Q: What chemical problem does this site pose?

A: The target is a bacterial squalene cyclase C-terminal domain-containing protein, and the site is mostly loops. Glycines and prolines mingle with hydrophobic side chains and scattered charges, so a binder must cover nonpolar surface while accommodating exposed polar backbone. All structures and outcomes here are computed, not measured.

Q: Here are the two chains.

Target: MFKWIGLKRCLSLILTLWLGGCSASLPPPPLDTAQQLLDRACHYLWSKQSDDGGWHSETHGLLRSGQALTPFVLHALVEATPQLNEQQRDQVERALDFIRSSVNSDGVVGLGDPDVAEYPNYASAFAVRCLVAAGRQQDRDLIELICRYLQSQQFSDDRGFGRDHPVHGAWGFGGPLPRGGSPGHVDISYTRHVLEALRDADAIDEKIAGRSQLFLNRMQREGGFYFSPVVGAANKGNTAEDDEGIIYLPYATATSEGLLALLASGVQLADRRVLGALAWLESHPDLDHPGGIPSDHPEQWGKVLFYYHLAIRGEVAIASSNSDHLLEPLAILLADRQRVDGSFVNPHGTLMKEDDPILATTLAITALDAALCR

Starting minibinder, 67 residues: MSTDKDIYDVAQYVISFVDELFDVDIDKIVEYLKENGIDVSAEELKEIVKDPNFTVKDLFDFLKKHA

What does the binder substitution V10→F do?

A: It brings a large predicted gain and becomes the best design so far. In helix 1, V10 has no steady contact with the target, whereas F10 rests against target P178 and R179. Binder S2 also gains a hydrogen bond to R179, though S16 and K57 lose backbone hydrogen bonds. In this background, the ring plausibly helps by reaching a loop that valine cannot.

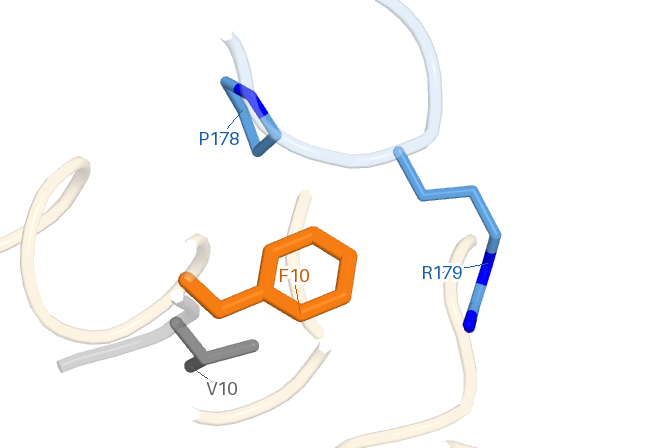
V10→F beside target P178 and R179, with the old side chain gray, the new one orange and target residues blue. Only one of the repeated predictions is pictured each time, with dashes for its possible hydrogen bonds; some don't hold up in repeat predictions, and the text doesn't count them.

Q: What about F17→V + P52→I?

A: The pair comes out behind in the prediction and is dropped. In helix 1, F17 covers target G184, H185 and V231, while valine only grazes H185. In a binder loop, I52 keeps proline's backbone hydrogen bond to target G61 and adds contact with H60. Lost aromatic coverage is the likelier cause, but the trial does not separate the substitutions.

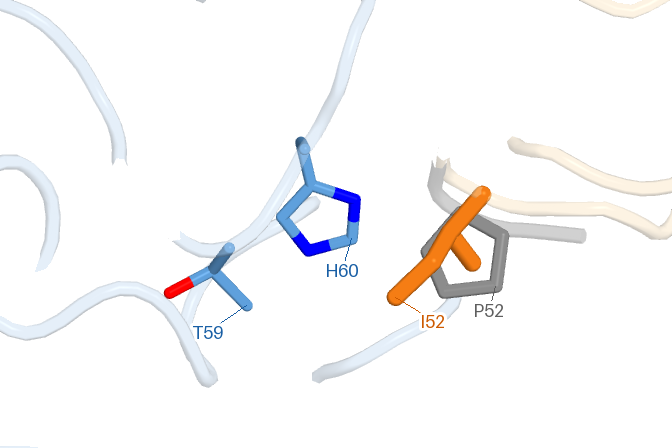
P52→I with target T59 and H60.

Q: How does Q12→I + V56→T fare?

A: Predicted affinity rises, and both are carried forward. In helix 1, I12 settles against target F173 and P176, which glutamine only brushes. In helix 4, T56 retains valine's backbone hydrogen bond to target D115 and its contacts with V116 and A117, adding a hydrogen bond to the A117 backbone. Isoleucine suits a nonpolar patch, and threonine offers a hydroxyl in a valine-like shape, so either could contribute.

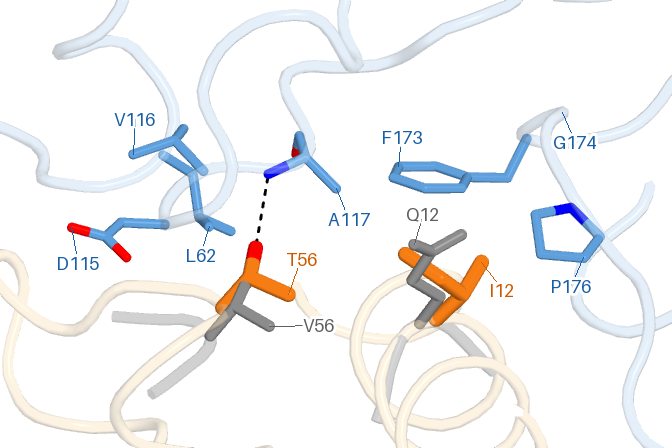
Q12→I + V56→T with target D115, V116, A117, F173 and P176.

Q: And S2→V?

A: The prediction is essentially unchanged, so serine stays. This loop residue has no steady target contact in the best design so far, and valine merely skims target R179.

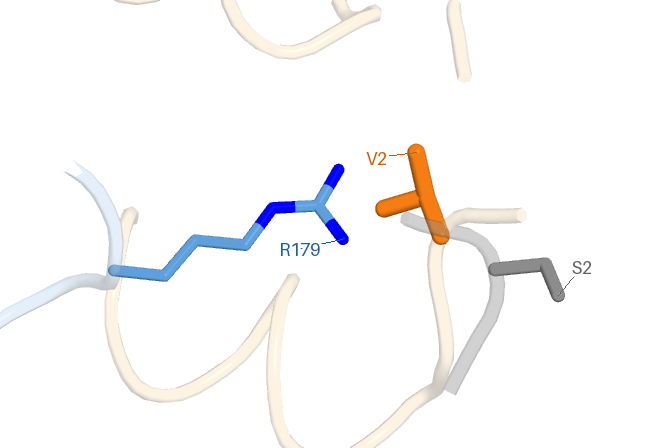
S2→V beside target R179.

Q: What happens with E20→G + V24→E + D25→E?

A: The combination outperforms in silico and becomes the best design so far. Loop residue 20 gives up a salt bridge to target K236 and contact with A234, gaining a backbone hydrogen bond to L351. In helix 2, E24 lies against target A233, though near the like-charged E299, and E25 reaches target V231 where aspartate has no steady partner.

Binder L21 also gains contacts with target H185, V231 and A233. Glycine's backbone freedom may let the loop sit closer, but no substitution can be credited alone.

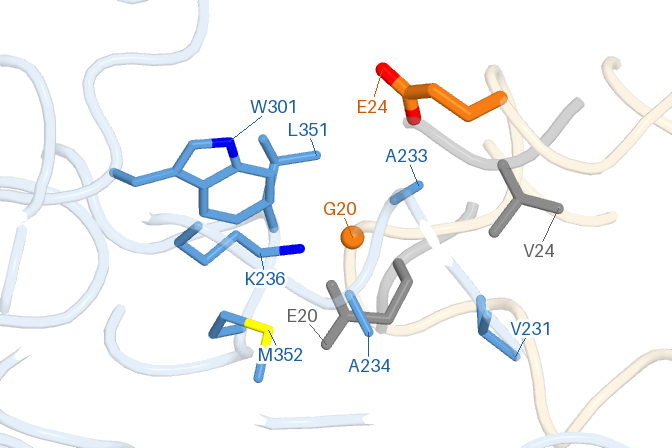
E20→G + V24→E with target V231, A233, A234, K236 and L351.

Q: What is the effect of V18→G + T56→S?

A: Predicted affinity falls sharply, and neither is kept. Beforehand, V18 in helix 1 only lightly touches target L62, L351 and K353, while T56 fits against D115 through A117. The variant has no reliably modelled binding arrangement, so new contacts cannot explain the result. Glycine may destabilize the helix, and serine lacks threonine's methyl group; either or both could matter.

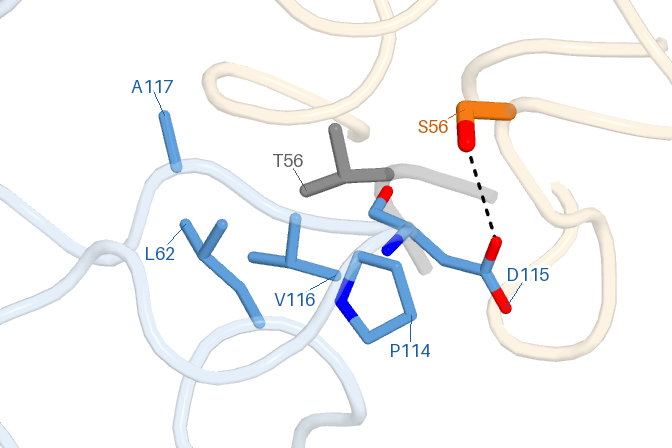
T56→S with target L62, P114, D115, V116 and A117.

Q: How does N53→Q compare?

A: It comes out level in the prediction and is not adopted. In a binder loop, N53 just grazes target T59, G61 and R64. The longer glutamine hydrogen-bonds to R64 and the backbones of E58 and T59. These bonds bring no evident benefit, perhaps because they replace similar bonds to water.

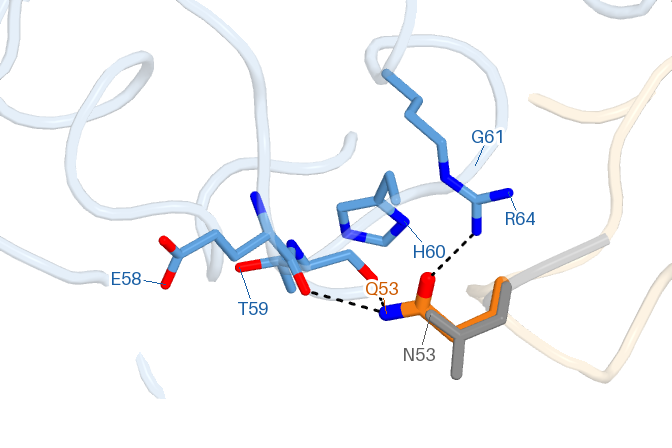
N53→Q with target E58, T59, H60, G61 and R64.

Q: What does F10→A do?

A: Predicted affinity holds about steady, and F10 stays. Alanine loses the ring's contacts with target P178 and R179, and binder S2 and Y13 lose contacts too, while S16 gains a backbone hydrogen bond to target H185. Given the large predicted gain from V10→F, the contacts do not explain this tolerance. The substitutions adopted since may make the ring less necessary.

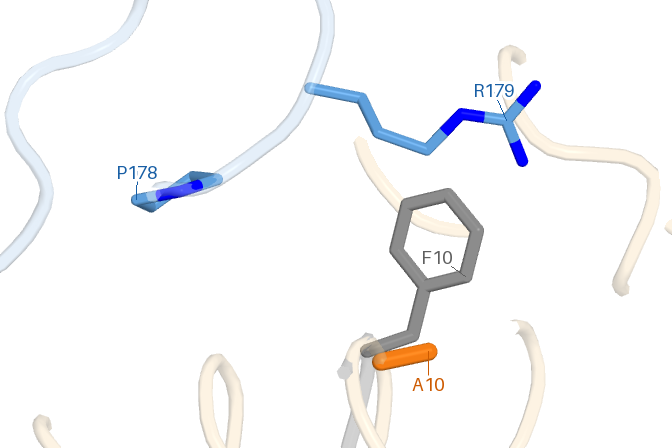
F10→A beside target P178 and R179.

Q: And L21→I + Y32→N?

A: The predicted effect is neutral, so the pair is set aside. In the loop, I21 meets the same target residues as leucine: H185, V231, A233 and A234. In helix 2, Y32 lies along the target's R179 to S182 stretch and hydrogen-bonds to its backbone, whereas asparagine scarcely reaches S182. Binder G20 gains a backbone hydrogen bond to target K236. The tyrosine's contacts may be dispensable, or their loss may be offset.

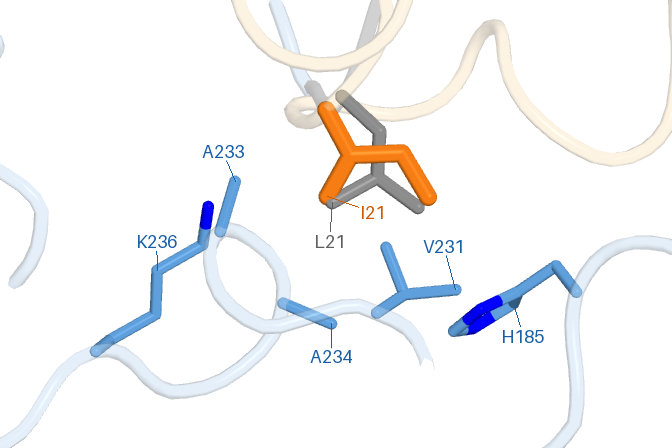
L21→I with target H185, V231, A233, A234 and K236.

Q: What about L21→F?

A: There is no appreciable predicted change, and leucine remains. The ring touches the same target residues, H185, V231, A233 and A234, suggesting that this patch accepts several hydrophobic shapes without rewarding extra bulk.

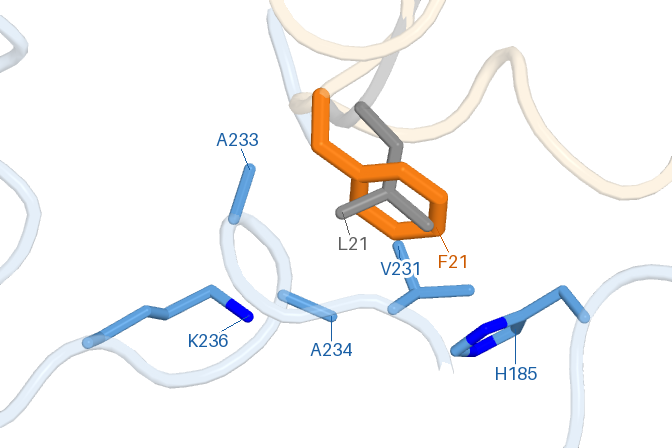
L21→F with target H185, V231, A233, A234 and K236.

Q: How does E24→K fare?

A: It performs about equally in silico, so E24 is retained. Lysine preserves this helix 2 position's contact with target A233 and removes the like-charge pairing with E299. That repulsion therefore seems to cost little.

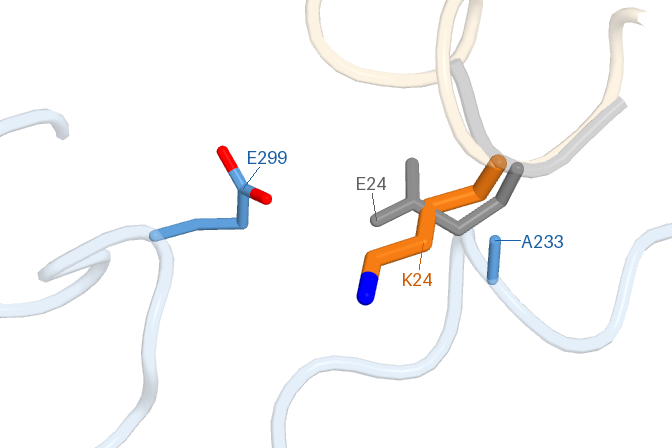
E24→K beside target A233 and E299.

Q: What comes of P52→H?

A: The prediction hardly moves, and proline stays. Histidine keeps the loop's backbone hydrogen bond to target G61 and adds contacts with H60 and T350. That bond persists with proline, isoleucine and histidine, so it appears to ask little of the side chain.

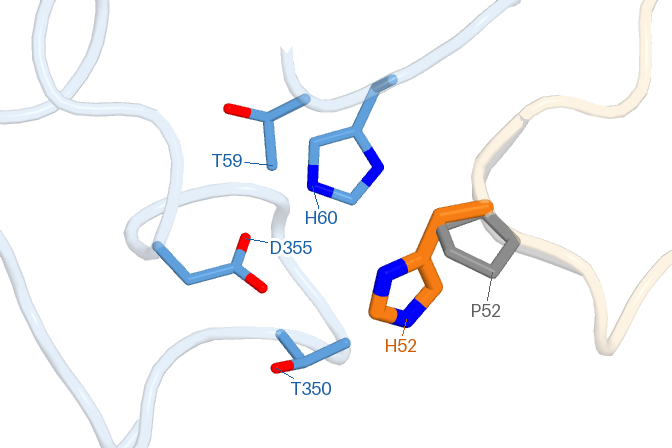
P52→H with target T59, H60, T350 and D355.

Q: What about Y8→L + F54→W + T56→L?

A: The predicted effect is negative, and none is carried forward. In helix 1, L8 loses tyrosine's contact with target P176. Loop residue F54 sits against target L62, but the bulkier tryptophan only brushes G61. L56 still touches target D115, V116 and A117, yet has no hydroxyl to bond with the A117 backbone. Each substitution gives something up, and their shares of the predicted loss cannot be separated.

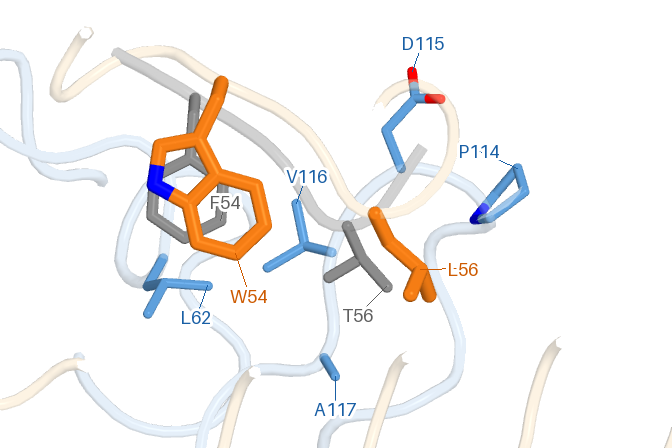
F54→W + T56→L with target L62, P114, D115, V116 and A117.

Q: And I15→L?

A: Predicted affinity is much the same, so isoleucine stays. From helix 1, both isomers nestle against target L62 and F173, which suggests that nonpolar bulk matters more here than where the side chain branches.

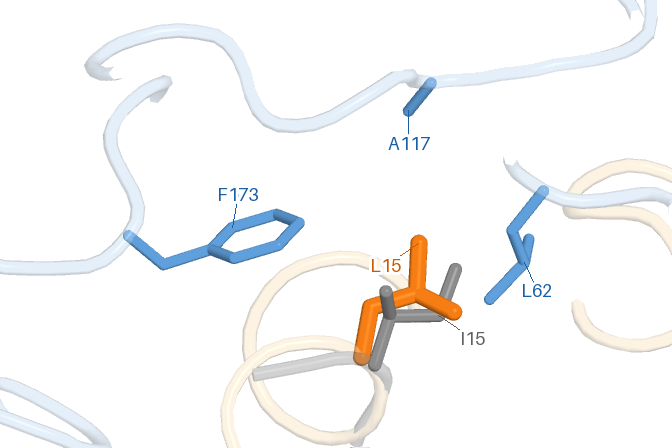
I15→L with target L62, A117 and F173.

Q: Which design ranks best overall?

A: The one carrying V10→F + Q12→I + E20→G + V24→E + D25→E + V56→T. It comes out far ahead of the start in the prediction, with a confidently modelled interface.

Its sequence: MSTDKDIYDFAIYVISFVDGLFDEEIDKIVEYLKENGIDVSAEELKEIVKDPNFTTKDLFDFLKKHA

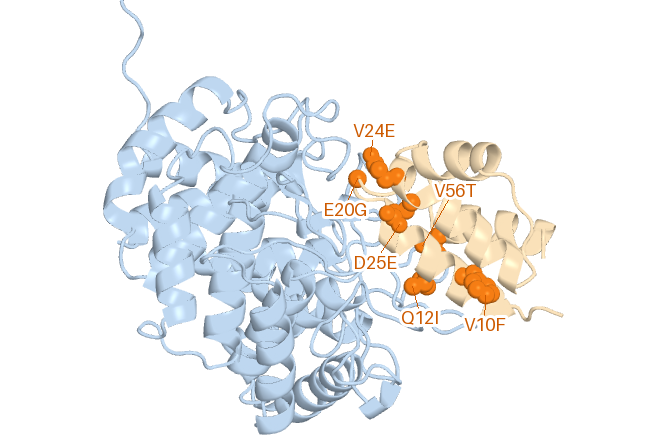
The whole final complex, with the target pale blue, the binder pale orange and side chains that differ from the start as orange spheres.

Q: What does this target want from a binder?

A: The predictions favor a largely nonpolar helix 1 face laid across the target's loops. Binder I12 and I15 meet target F173, F17 covers G184, H185 and V231, and aromatics at binder positions 8, 10 and 13 meet target P176 or P178. F10 is the only isolated source of a predicted gain, although alanine does about as well in the later background.

Around that helix, they favor a loop with glycine at 20 and a hydrophobic residue at 21, whether leucine, isoleucine or phenylalanine. The best design also places F54 against target L62 and uses T56 to combine compact packing with a hydrogen bond to the target's A117 backbone. Support for I12, F17, G20, F54 and T56 comes from combined substitutions, so it is less certain. Modelled salt bridges from binder D6 and D19 to target R179 and K353, respectively, remain untested.

The predictions disfavor combinations that shrink F17, put glycine at helical position 18 alongside serine at 56, or enlarge 54 and 56 while removing the ring at 8. They show no clear reward for extra contacts at 52 or 53, or for reversing the charge at 24.